The target was the FagA protein from Sphaerotilaceae, or possibly one domain of it, with this sequence: MAVDGGCAAADHPGVECLRWMALKITCGLAPDEPALLRRHQLALEQLVDAGILAAIPAQEQALRLLYGAAHNTLLPWHWRCACLDQLNRPLAALHRLADAQGDAALVARLQRFHWRLSRSPLQE

The starting design was a helical minibinder of 63 residues: SERLLFLYRDLRKSSKRFAARFRFGPPRGSDDYYEYYRRFFIYFLSRYFGISPDELERRLRAV

Predicted complex (target, then binder):
């Protein structure tokens, strides 16, 4: 997760809450609570809007979090599927950011990620 | 807080070790498997953060 000049963002109560949400997601500790996925994305975007987190790093971290959970065969299948479905939210945000900023490197990273998704179907 | 940032790397490594260990427990995909998974993982995180399992559960429920 991006640090915006050191310890201030790391100690922010909202950032701490976001990190606990991320832990629940990546470890599948609340697999019957799909609303957690939406709450995490909303909390992340609120912190970005407040200037506490940098948008691109935050959304890319969300992408890695969800992708990792979806492909973790130790977790319940229905949770893995929910995480895969949620990928659309940070992906859409990253595509909007890439367009708005003219960020060719991000476009290239997103193209590689989409290609990886197409070649890596979820295995039960 | 700083421990959360590095935890993701350690979790990936630990997941492979836990998978090998759970070979001797309930079958993967069963409800009993997930109960063992969750209990073991709560214990791991409790030790990692230096807080009791009950306190860890409380923090997880708060979010």

The site on FagA combined a helix bearing R19, W20, L23, K24 and C27 with loops bearing L29 and T73 to P76. All structures and outcomes described here were computed, and none came from an experiment. Each mutant was built from the running best, initially the starting design, and compared with it.

The first mutant, Y34M/R38I/L45M, was predicted to impair binding. In the binder's third helix, M34 still lay against target P76, but isoleucine could not replace R38's hydrogen bond to the backbone of target L29. M45 also lost contact with target L23, so either loss may have mattered.

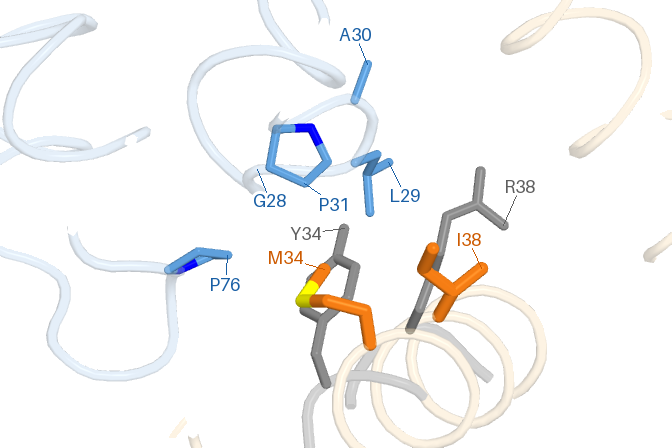
Y34M and R38I near target L29 and P76, with old side chains gray, new ones orange and target residues blue. Dashes in these pictures mark polar contacts in a single prediction; the text follows the consensus of the predictions, so the two can differ.

L4E/Y34F/V63I was a poorer predicted binder. E4 formed a salt bridge with target R19, F34 added contact with target P31, and I63 kept valine's partners. Elsewhere, however, binder R38 and L60 both let go of target L29, which may have outweighed the gains.

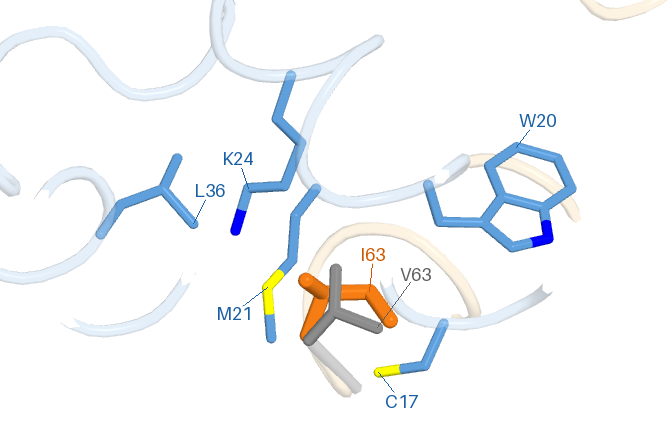
V63I beside target C17, W20, M21 and K24.

Y8F/Y37H/L60W was computed to be strongly unfavorable. The mutant could not be placed reliably on FagA, leaving no new contacts to inspect. Originally, Y8 had touched target A22 and T26, Y37 had hydrogen-bonded to the backbone of target C27, and L60 had rested among target W20, K24 and L29.

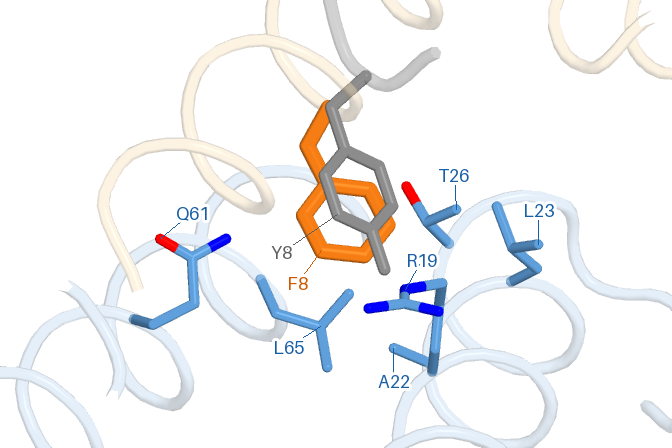
Y8F near target A22, L23 and T26.

L7A/A19L/Y34F was predicted to bind more weakly. Alanine at 7 gave up only a marginal touch on target L23, while L19 settled against target L74 and F34 reached target L75. These contacts did not explain the decline.

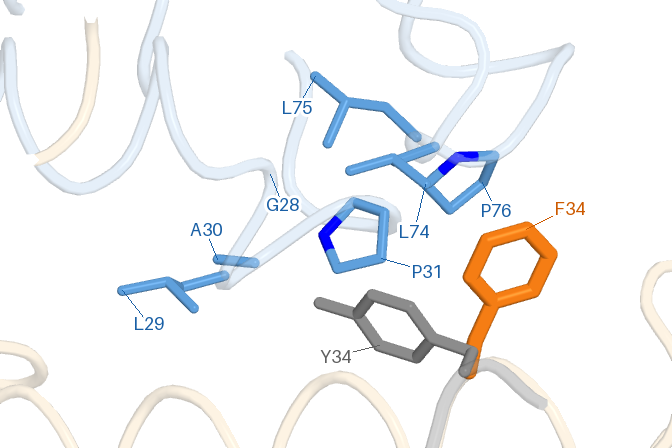
Y34F beside target L74, L75 and P76.

Y8L/A19R/L60F was predicted to improve binding and became the running best. In the first helix, L8 exchanged target T26 for R19 and L23, while the binder's own R19, in the second helix, leaned on target L74. In the fourth helix, F60 kept leucine's contacts and added target L23. Fuller burial of that hydrophobic residue plausibly helped, though no edit was tested alone.

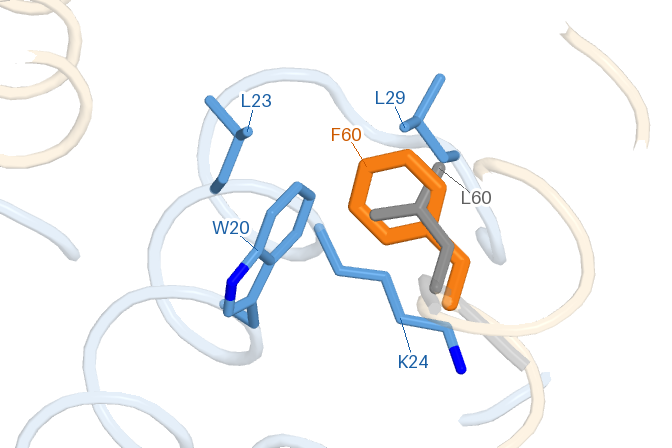
L60F among target W20, L23, K24 and L29.

Made on this new background, R28E/Y37H/L56V was predicted to diminish binding. The loop residue at 28 lost its hydrogen bond to target T73, and H37, shorter than tyrosine, no longer bonded to the backbone of target C27. V56 still met target W20, but the binder shifted, suggesting that those bonds had helped to position it.

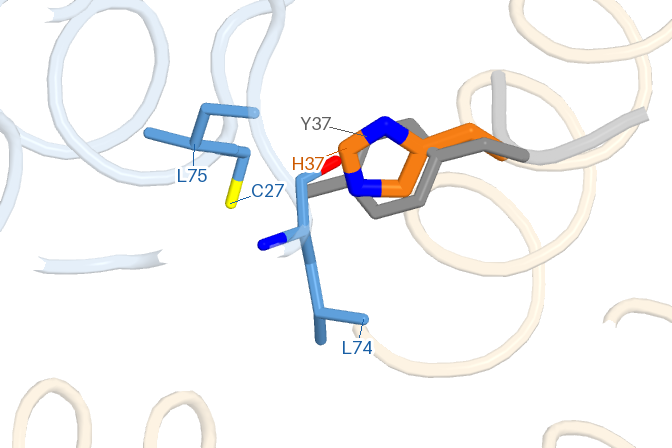
Y37H near target C27, L74 and L75.

Y34I/R38F/F60Y was a far poorer predicted binder, and its placement was uncertain. The edits removed a ring from target L75 and P76, took away the hydrogen-bond donor for the backbone of target L29, and added a hydroxyl to the ring that had faced target W20 and L23. Any of these could have contributed.

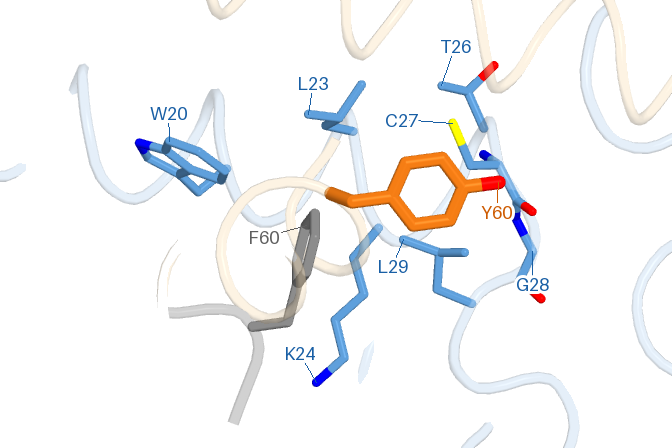
F60Y laid onto the earlier design's pose, near target W20, L23, K24 and L29.

R12S/Y33D/L56F was predicted to impair binding severely, and no dependable complex emerged. Binder R12 had lain against target R64, Y33 had bonded to the backbone of target L74, and L56 had touched target W20. Whatever relief came from removing an arginine beside a like charge, it did not rescue the combination.

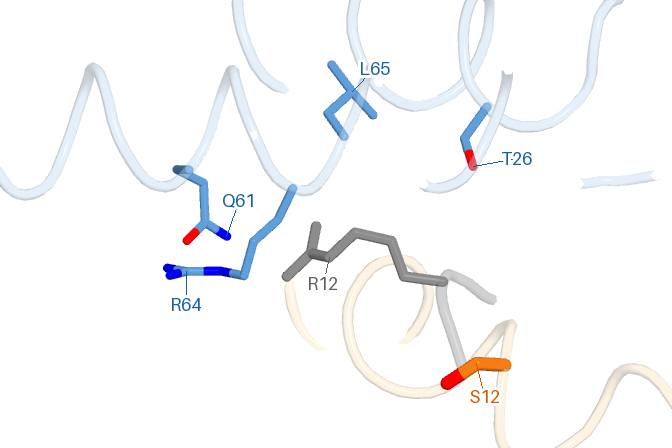
R12S laid onto the earlier design's pose, near target Q61 and R64.

S1P/L4H/L8Q was predicted to bind much more weakly. Proline lost the binder's backbone hydrogen bond to target E16. H4 and Q8 found new hydrogen bonds, to target Q61 and T26, but abandoned the leucines' packing around target R19 and L23. Polar bonds, which compete with water, were probably poor compensation for that buried surface.

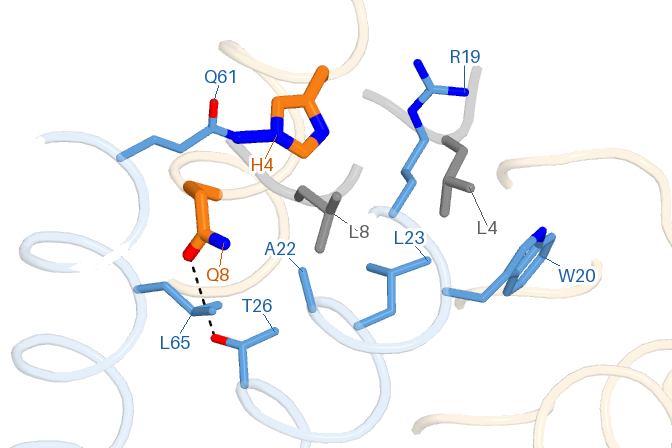
L8Q and L4H near target R19, L23, T26 and Q61.

R12Y/S15L/F60Y was computed to be highly unfavorable. Y12 left target R64 without finding another partner, and L15 only grazed FagA. Y60 held target K24 but lost W20, L23 and L29, perhaps because a hydroxyl is costly to bury among nonpolar side chains. Binder R38 also lost its bond to target L29.

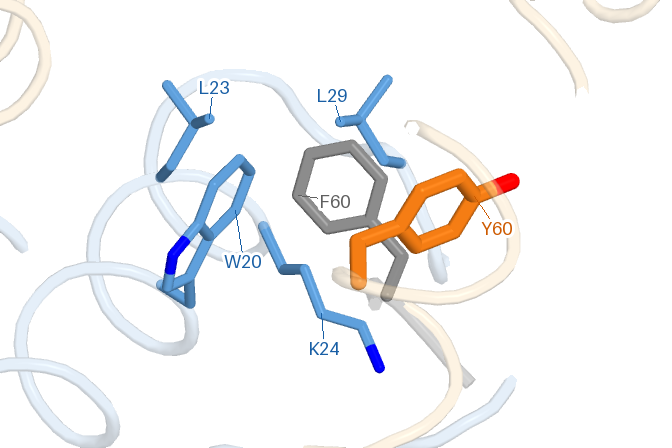
F60Y beside target W20, L23, K24 and L29.

L4V/F49H/R59Q was predicted to diminish binding sharply. The shorter V4 no longer reached target L23, and the more polar H49 lost both target W20 and L23. Q59 gained a hydrogen bond to target W20, apparently too little to offset the thinner hydrophobic cover.

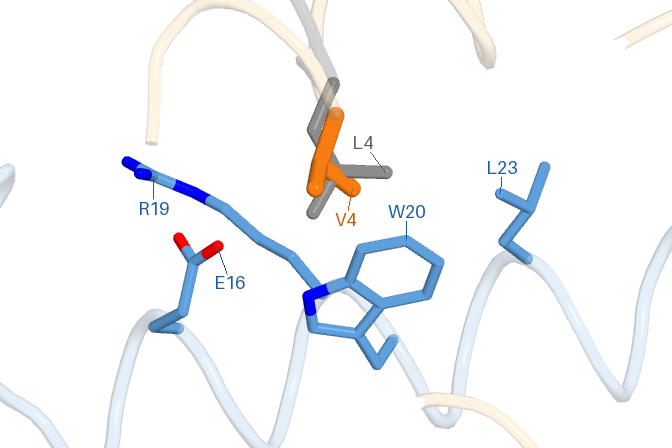
L4V near target R19, W20 and L23.

L4E/L8F/Y37R was a poorer predicted binder. E4 paired with target R19, and R37 bonded to the target backbone at C27, G28 and L74. Yet the binder shifted, F8 moved to target T26 and L65, and neither position 4 nor 8 still covered target L23. Added polar contacts again seemed not to repay lost packing.

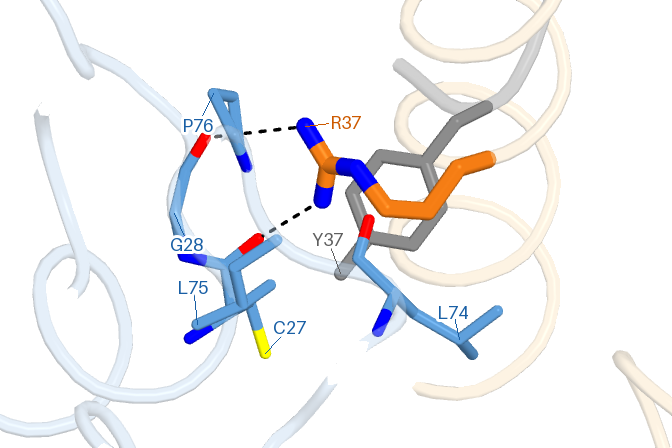
Y37R beside target C27, G28 and L74.

L11S/Y33F/Y34A was predicted to bind far more weakly. L11 had only brushed the target helix, and serine made no lasting contact. Lacking a hydroxyl, F33 touched target L74 without bonding to its backbone, while A34 lost target L75 and P76. The binder shifted, possibly because its hold on this loop had loosened.

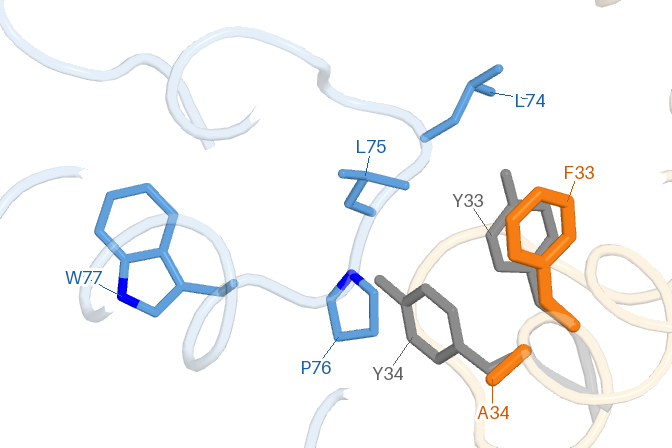
Y34A and Y33F near target L74, L75 and P76.

F22D/Y33Q/L45I was predicted to impair binding greatly. I45 preserved the contact with target L23, but D22 and Q33 both disengaged from target L74. A leucine offers little to a charged aspartate, and glutamine may have lacked tyrosine's reach to the backbone.

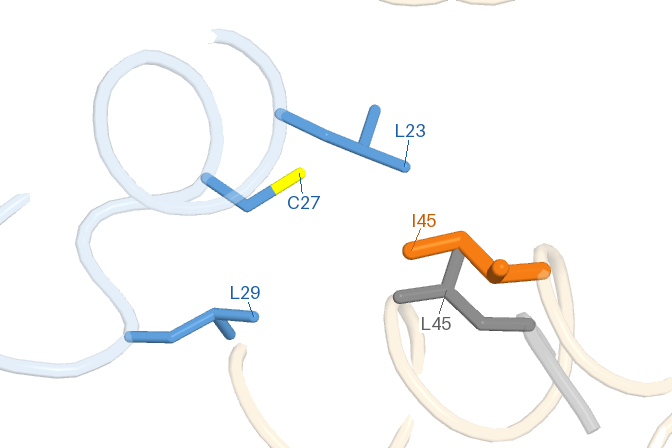
L45I near target L23, C27 and L29.

S1P/L4F/R28Q was computed to be unfavorable. Q28 still bonded to target T73, through that residue's backbone, but proline again gave up the bond to target E16. F4 lost target W20, and binder L5 and L8 slipped off target R19, suggesting a less snug first helix.

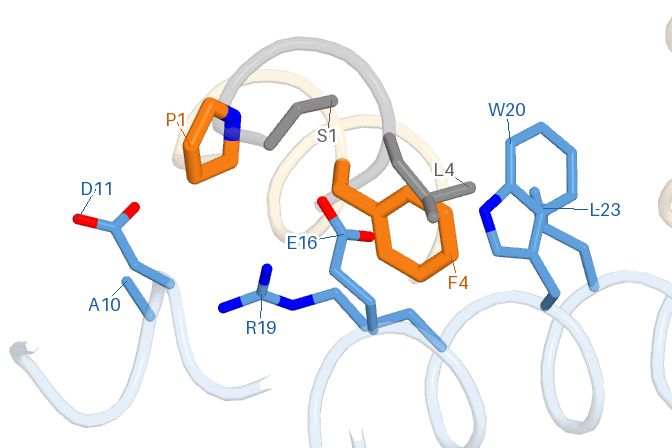
L4F and S1P near target E16, R19, W20 and L23.

L7K/F41Y/F60Q was a much poorer predicted binder, with no trustworthy bound arrangement. L7 had rested on target L23, F41 on target C27, and F60 on the patch around target W20. Each edit made a hydrophobic contact residue more polar, a likely cost that could not be apportioned among them.

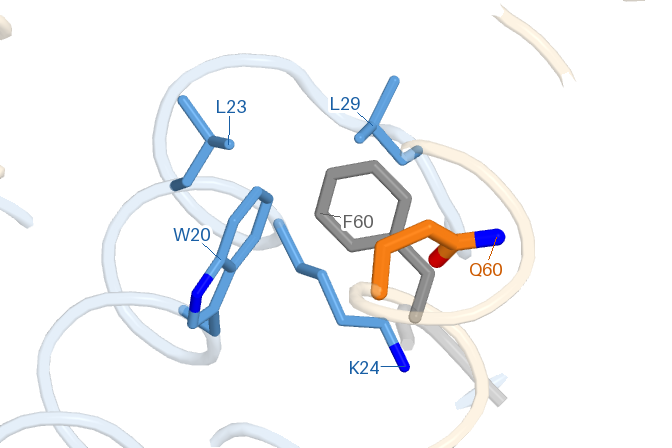
F60Q near target W20, L23, K24 and L29.

L5A/F49L/R59K was predicted to boost binding and became the running best. A5 still touched target R19, and L49 and K59 both stayed against target W20, although position 49 lost target L23. Leucine thus kept a nonpolar contact that histidine had not, but the contacts offered no clear reason for the gain.

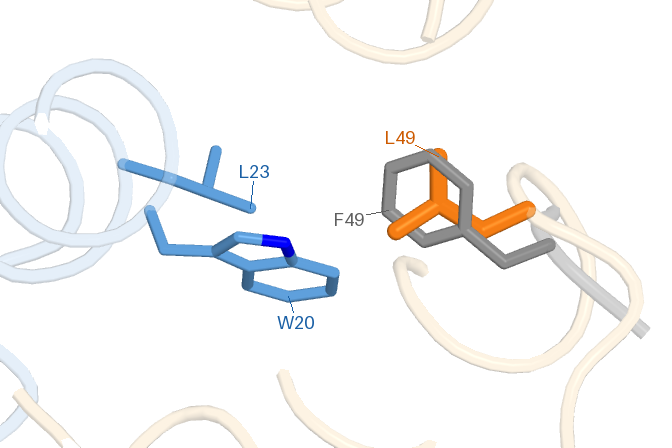
F49L beside target W20 and L23.

S14A/R17A/R47S was predicted to bind more weakly than this new running best. None of these binder positions made sustained contact with FagA before or after. Binder F22 and Y33 lost packing against target L74 while binder L11 engaged the target helix, so the effect was presumably indirect, perhaps through the binder's shape or charge.

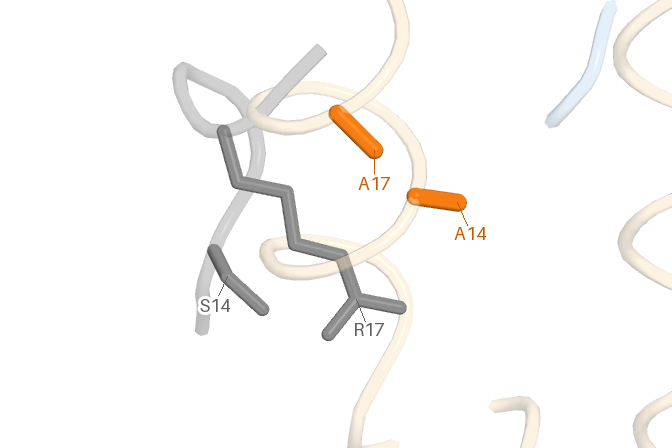
S14A and R17A, with the old binder laid onto the new pose and no target residue close enough to draw.

The overall best design carried Y8L/A19R/L60F and L5A/F49L/R59K. It had a confidently modelled interface and was predicted to bind far more tightly than the start: SERLAFLLRDLRKSSKRFRARFRFGPPRGSDDYYEYYRRFFIYFLSRYLGISPDELERKFRAV

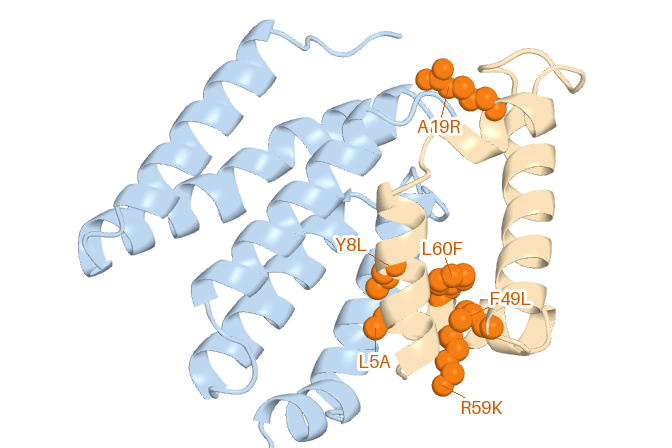
The final complex, with the target pale blue, the binder pale orange and side chains that differ from the start as orange spheres.

The predictions favored hydrophobic cover over target W20 and L23, supplied by binder leucines at 4, 7, 8, 45, 49 and 56 and phenylalanine at 60, with K59 and V63 alongside. Greater bulk was not always needed, since alanine served at 5 and leucine at 49. Around target C27 and the loops, they favored aromatic rings at binder positions 22, 34 and 41, tyrosines at 33 and 37 to bond to the target backbone, and arginines at 28 and 38 to bond to target T73 and L29.

Because edits always came in groups, the warnings were inferences. The predictions disfavored polar replacements at binder positions 4, 8, 22 and 49, tyrosine or glutamine at 60, proline at 1, and loss of the tyrosines at 33, 34 or 37. Above all, they favored keeping existing packing and backbone hydrogen bonds over trading them for a new salt bridge or polar contact.